Mutating a minibinder against a PadR family regulator

The target was a PadR family transcriptional regulator from Lactobacillales, or possibly one domain of it. Its binding site ran across helices, loops and strands, with several tyrosines to pack against and lysines nearby. The binder was a 63-residue miniprotein that met this surface through two helices and their flanking loops. Every structure and outcome here was computed, and none was measured at the bench.

Target sequence: MIQLLILGILQEIGESSPYIVLSTIKKRNYKYLVHVTTGSLYYNFKQLEKNKYLKLTRIETSLSYPNQSFYQVTDQGKQHFAELMDKYSNSHEEIKFSFYLPTLFIDKFMQSDFEESLKNQIIFSEAKIKEINDSLLRNIDTIPFSSKVMMQNAREHYKINIEMFTDLLSKKVKNREV

Starting binder, the first lead: NEDELDADGLFTRRQVRAMFAYEAYLRRNPEGVDPNDPEFQALGAAIAEAFGPDEFDPFEDLQ

The two are predicted to dock like this:
Amino acid sequence: MIQLLILGILQEIGESSPYIVLSTIKKRNYKYLVHVTTGSLYYNFKQLEKNKYLKLTRIETSLSYPNQSFYQVTDQGKQHFAELMDKYSNSHEEIKFSFYLPTLFIDKFMQSDFEESLKNQIIFSEAKIKEINDSLLRNIDTIPFSSKVMMQNAREHYKINIEMFTDLLSKKVKNREV
Amino acid sequence: NEDELDADGLFTRRQVRAMFAYEAYLRRNPEGVDPNDPEFQALGAAIAEAFGPDEFDPFEDLQ
């Protein structure tokens, strides 16, 4: 949930704007670890303020850009953060990628461009592995331990996916015992 | 130049303008957002154009 991310970052960096939080997410390379979009980030700032978890502290004006709003986490927001930390720390996730759905049906429903789709999936996964490796090298002295472990974990998932895509692309099923 | 990076080297001017315009819209609509509002749709499209991939869909968090 993006609300946990917003509340966590604001407690770490203090009074800030959605722009500064998004900048912080980009600088910390959180895009390899969590899903966040610009639209959802800004919308959830509004929702957190509406629910009194953030308070508007000031509006910064600029000659070059529209105004931006600055926020602080309220005492209610700190409590909500603690509840979200507990909720997501105890959540269980199943490995059920969206690509599994078309793969269920390729044996019966021939799709002329499925092999091209598999190749594109491998290219994407290889690019992500490279991006993660480059980020780890650039940030070797500054990356927190937990972020390093999470990025290494994400990299191994892409490697395992490449193995599956390669097996599917080969179209070879060796004689197997159950 | 709208594709020139800002002083921090993180976002283009187009990206910053799209983000701040979206923030201003949300401020003007404190009661909620109608996904069918043409202004809201145009702001979402501007964000998608400035950030590239279509998965920057602002509507996915409105429910």

1. Mutating binder phenylalanine 20 to asparagine was predicted to make binding weaker. From the first helix, Phe20 had packed against target Tyr19, Tyr65, Pro66 and Gln68, whereas asparagine only grazed Pro66. A small polar amide probably could not replace the broad face of a ring in this largely aromatic patch. The starting design remained the current lead.

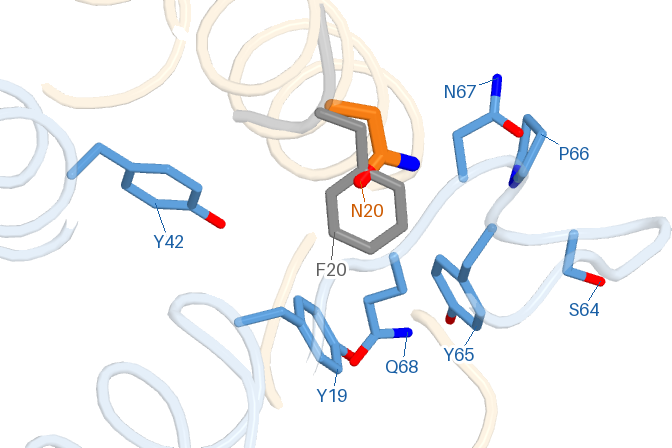
Binder phenylalanine 20 to asparagine, with the old side chain gray, the new one orange and target residues, including Tyr19, Tyr65, Pro66 and Gln68, blue. Each close-up shows one of several predicted models, with close polar atoms joined by dashes; the description keeps to bonds found in a majority of the models.

2. With glutamate 60 changed to leucine, the design ended up a much stronger binder in the prediction. The glutamate, in the binder's C-terminal loop, had only brushed target His35 and Thr37. Leucine settled against target Ile2, His35 and Ser40, and the backbones of binder Glu31, Phe56 and Asp57 gained hydrogen bonds to target Lys50, Gly39 and Thr37, respectively. A hydrophobic anchor seemed to seat the whole loop. This variant became the current lead.

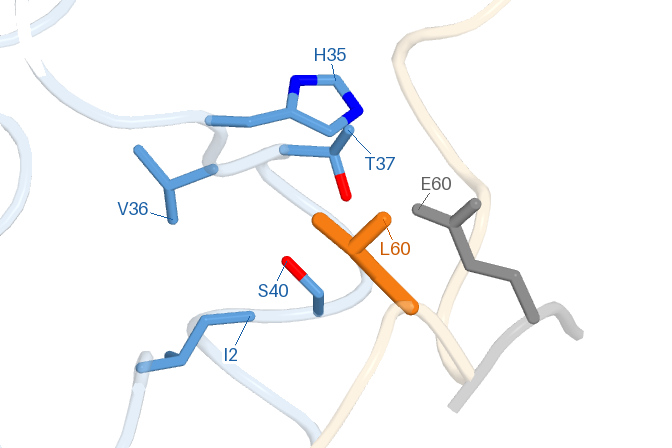
Binder glutamate 60 to leucine near target Ile2, His35 and Ser40, with the old binder laid onto the new pose.

3. For the tyrosine 22 to histidine variant, predicted affinity fell sharply relative to the current lead. Tyr22, on the binder's first helix, had rested on target Gly39 and Tyr42. With histidine the binder could not be placed reliably, so there were no new contacts to inspect, but a smaller, more polar ring may have covered that surface poorly. The mutation was dropped.

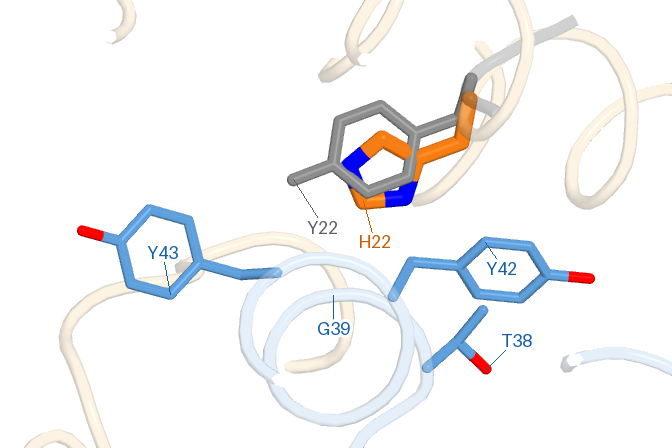
Binder tyrosine 22 to histidine beside target Thr38, Gly39, Tyr42 and Tyr43.

4. With two mutations, methionine 19 to alanine and proline 30 to tryptophan, the binder was expected to hold the target more avidly. In the first helix, Met19 had touched target Tyr19, Thr38 and Tyr42; alanine kept only Tyr42, while binder Phe51 gained contact with target Leu22. In the loop, Pro30 had hardly reached target Lys46 and Lys50, whereas tryptophan lay against both and Glu49, with a backbone hydrogen bond to Lys50. Less crowding at 19 or more buried surface at 30 could have helped, but the variant did not separate them. Both were carried forward.

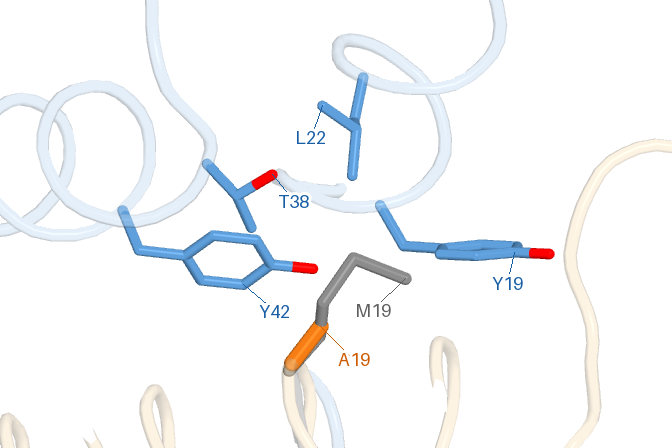
Binder methionine 19 to alanine among target Tyr19, Leu22, Thr38 and Tyr42.

5. Changing binder tyrosine 22 to phenylalanine made the predicted binding stronger. The ring still sat on target Gly39 and Tyr42, and the backbone of binder Trp30 gained a hydrogen bond to target Lys46. Together with the histidine result, this suggested a preference for a nonpolar ring, perhaps because the hydroxyl was costly to take out of water. The variant became the current lead.

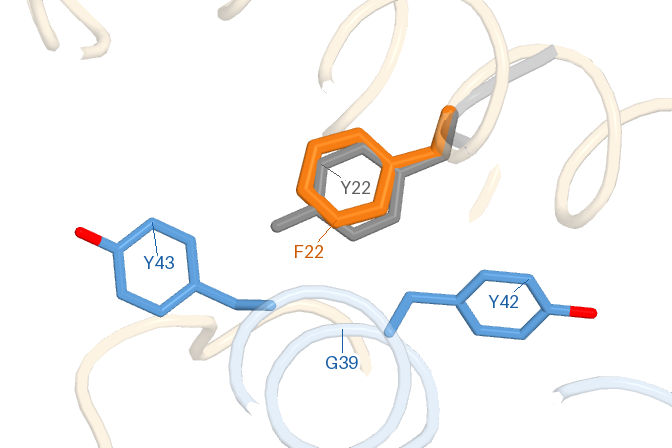
Binder tyrosine 22 to phenylalanine beside target Gly39, Tyr42 and Tyr43.

6. Mutating glutamate 55 to phenylalanine left the design a far weaker binder, as modelled. This loop glutamate had made main-chain hydrogen bonds with target Thr38 and Gly39, plus side-chain bonds to Thr38. Phenylalanine packed against both residues, kept the Gly39 bond and made a backbone bond to Thr37, but lost the bonds to Thr38. Binder Phe56 also lost its backbone bond to target Gly39, so the bulky ring probably disturbed the pairing of the two chains. The current lead was kept.

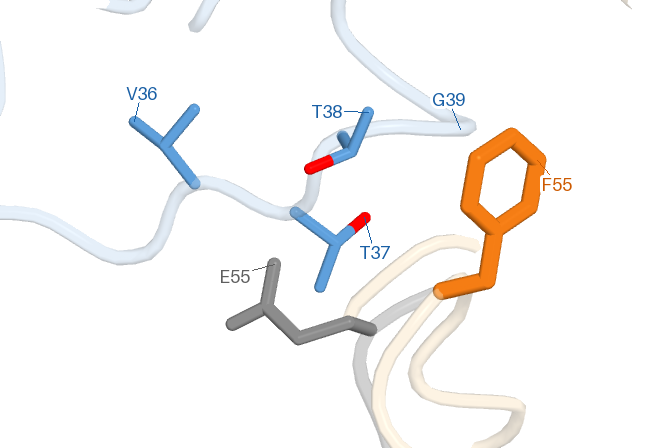
Binder glutamate 55 to phenylalanine alongside target Val36, Thr37, Thr38 and Gly39.

7. For the alanine 19 to leucine variant, computed affinity fell. Leucine reached target Leu22 and Thr38 as well as the Tyr42 that alanine touched, but binder Phe51 lost target Leu22, and binder Asp6 and Leu60 lost packing with target Tyr65 and Ile2. The larger side chain seemed to gain its contacts at the expense of other residues. Alanine stayed.

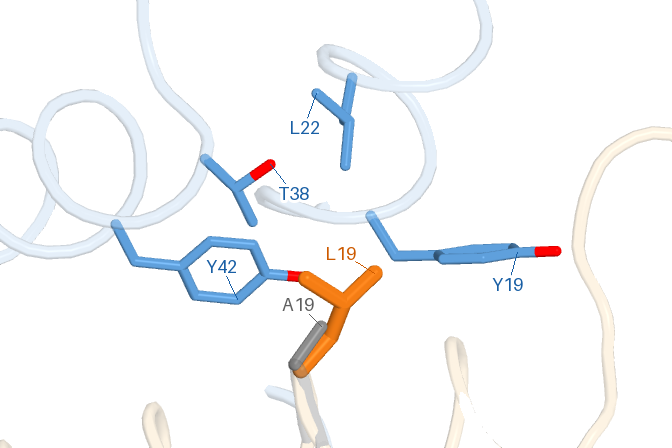
Binder alanine 19 to leucine among target Tyr19, Leu22, Thr38 and Tyr42.

8. With arginine 14 mutated to alanine, the binder was expected to bind about as before. Neither residue at this first-helix position made a consistent target contact, which likely explained the indifference. A hydrogen bond from binder Arg27 to target Ser69 disappeared at no evident cost. The current lead was unchanged.

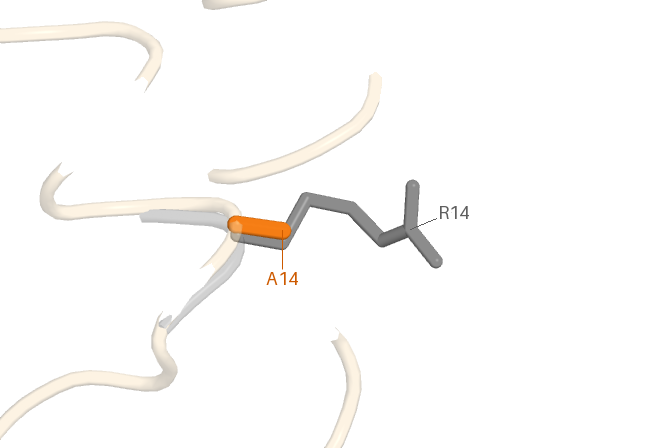
Binder arginine 14 to alanine, with no target residue close enough to be drawn.

9. Mutating binder leucine 10 to phenylalanine made little difference to predicted binding. In the N-terminal loop, either side chain leaned on target Ser23 and Lys27 while the backbone hydrogen-bonded to Lys26. The ring apparently found nothing that leucine had not already covered, and leucine was retained.

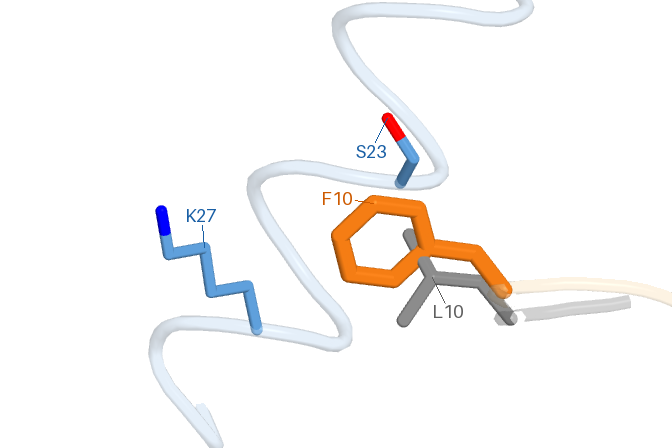
Binder leucine 10 to phenylalanine next to target Ser23 and Lys27.

10. With glutamate 55 changed to serine, the modelled binder ended up binding much like the current lead. Serine gave up the glutamate's side-chain bonds to target Thr38 and its packing on Thr37, but preserved both main-chain bonds, to Thr38 and Gly39. Set beside the phenylalanine variant, this implied that backbone pairing mattered more here than the carboxylate. The mutation was not adopted.

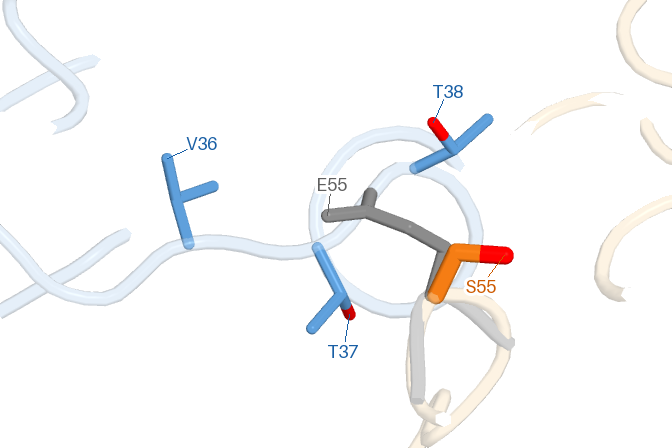
Binder glutamate 55 to serine alongside target Val36, Thr37 and Thr38.

11. For the glutamate 23 to arginine variant, predicted affinity dropped steeply. From the binder's first helix, Glu23 had packed against target Tyr42 and Gln68 and hydrogen-bonded to both the backbone and side chain of Ser69. No dependable complex emerged with arginine. A longer, positively charged hydrogen-bond donor presumably could not stand in for the accepting carboxylate, and glutamate stayed.

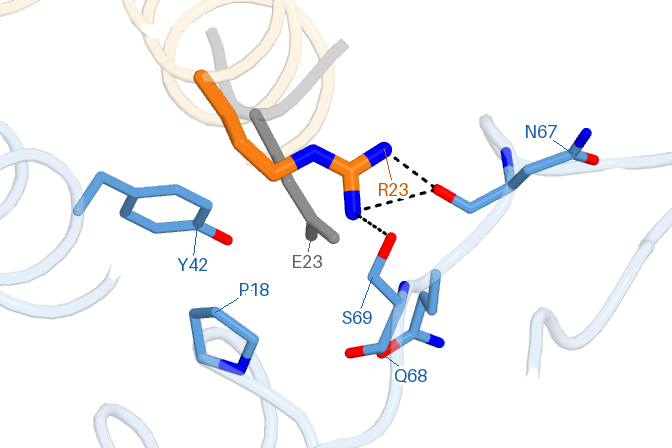
Binder glutamate 23 to arginine near target Tyr42, Gln68 and Ser69.

12. With alanine 19 mutated to tyrosine, the binder was expected to bind far less avidly. Alanine had fitted against target Tyr42, whereas the tyrosine variant had no convincing docked position. Crowding was the likely cause, given the milder setback with leucine, though there were no contacts to confirm it. The current lead stood.

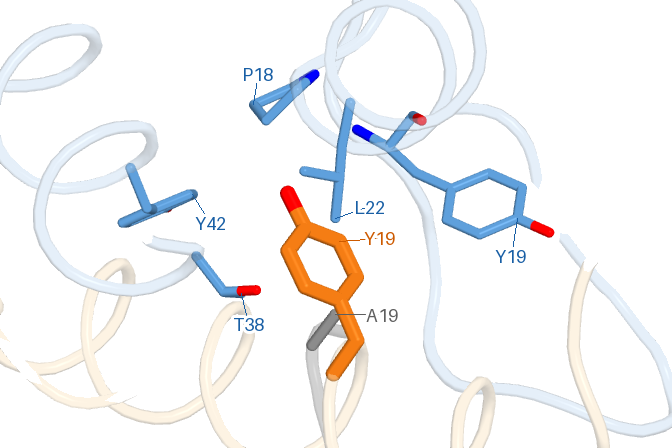
Binder alanine 19 to tyrosine among target Pro18, Tyr19, Leu22, Thr38 and Tyr42.

13. Together, binder phenylalanine 20 to tyrosine and leucine 26 to glutamine were predicted to make binding much weaker. Tyr20 kept the phenylalanine's packing and added a hydrogen bond to target Gln68. Farther along the helix, Leu26 had lain against target Tyr42, Tyr43 and Lys46; glutamine bonded to the Tyr42 backbone but packed only on Lys46. Binder Phe56 also lost its backbone bond to target Gly39. Lost hydrophobic contact at 26 was a plausible cause, but a penalty for the hydroxyl at 20 could not be excluded. Neither mutation was kept.

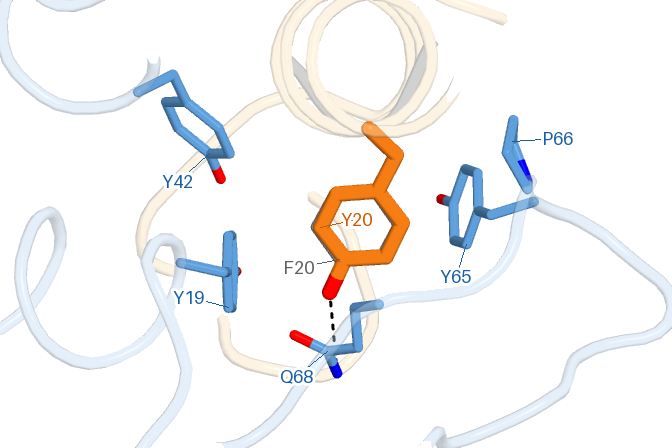
Binder phenylalanine 20 to tyrosine near target Tyr19, Tyr65, Pro66 and Gln68.

14. Changing phenylalanine 20 to serine left the design a weaker binder in the prediction. Serine touched target Pro66 but no longer reached Tyr19, Tyr65 or Gln68. Binder Asp6 switched from target Tyr65 to Tyr19, which lost its bond to binder Asp8. As with asparagine, a small polar residue seemed to leave this patch underfilled, and phenylalanine was retained.

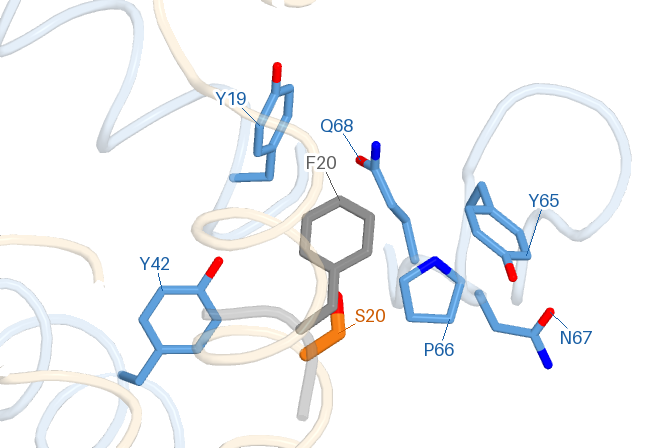
Binder phenylalanine 20 to serine near target Tyr19, Tyr65, Pro66 and Gln68.

15. For the variant combining alanine 19 to methionine and tryptophan 30 to serine, computed affinity fell. Binder Met19 regained target Tyr19 and Thr38 alongside Tyr42. Binder Ser30 kept the backbone bond to target Lys46 but lost the one to Lys50, along with all the tryptophan's packing. This fitted the earlier paired change at these positions, again without showing which mattered more. The current lead was kept.

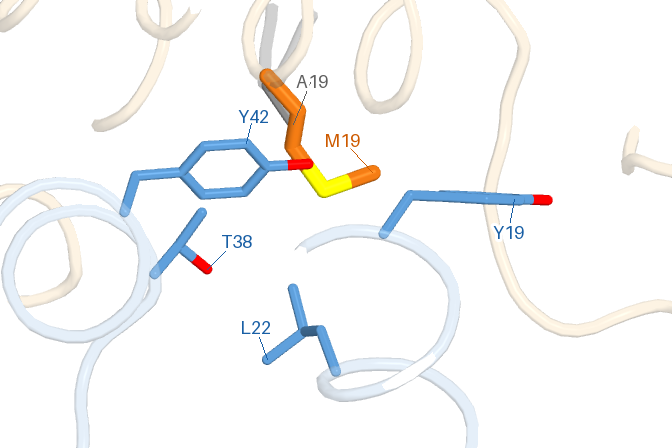
Binder alanine 19 to methionine among target Tyr19, Leu22, Thr38 and Tyr42.

The best design overall was variant 5, which carried methionine 19 to alanine, tyrosine 22 to phenylalanine, proline 30 to tryptophan and glutamate 60 to leucine. Its interface was modelled with confidence, and it was predicted to bind far better than the starting design.

Final binder: NEDELDADGLFTRRQVRAAFAFEAYLRRNWEGVDPNDPEFQALGAAIAEAFGPDEFDPFLDLQ

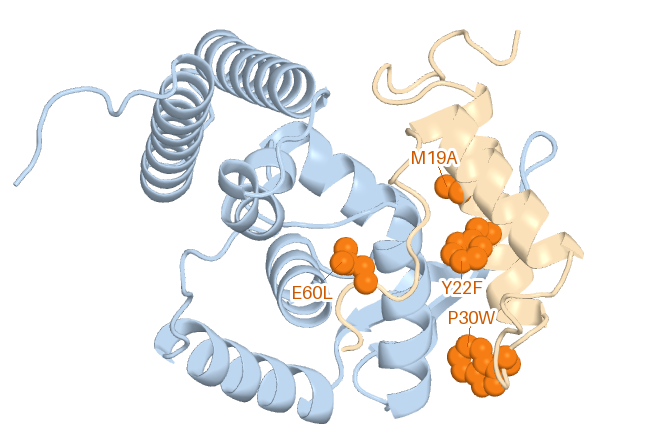
The whole final complex, with the target pale blue, the binder pale orange and the side chains that differ from the start as orange spheres.

The predictions favored a first helix with nonpolar rings at binder positions 20 and 22, one against target Tyr19, Tyr65 and Pro66 and the other over Gly39 and Tyr42. They also favored a small residue at binder position 19, and glutamate at 23 to accept hydrogen bonds from target Ser69. Leucine at 26 and tryptophan at 30 looked useful, although both were tested only in paired mutations. In the C-terminal loop, the preference was for a hydrophobic side chain at 60, against target Ile2 and His35, and a residue at 55 that preserved backbone pairing with target Thr38 and Gly39. Binder positions 10 and 14 tolerated the one substitution tried at each. The changes to avoid, on these predictions, were bulk at 19, small polar residues at 20, histidine at 22, arginine at 23 and a large ring at 55.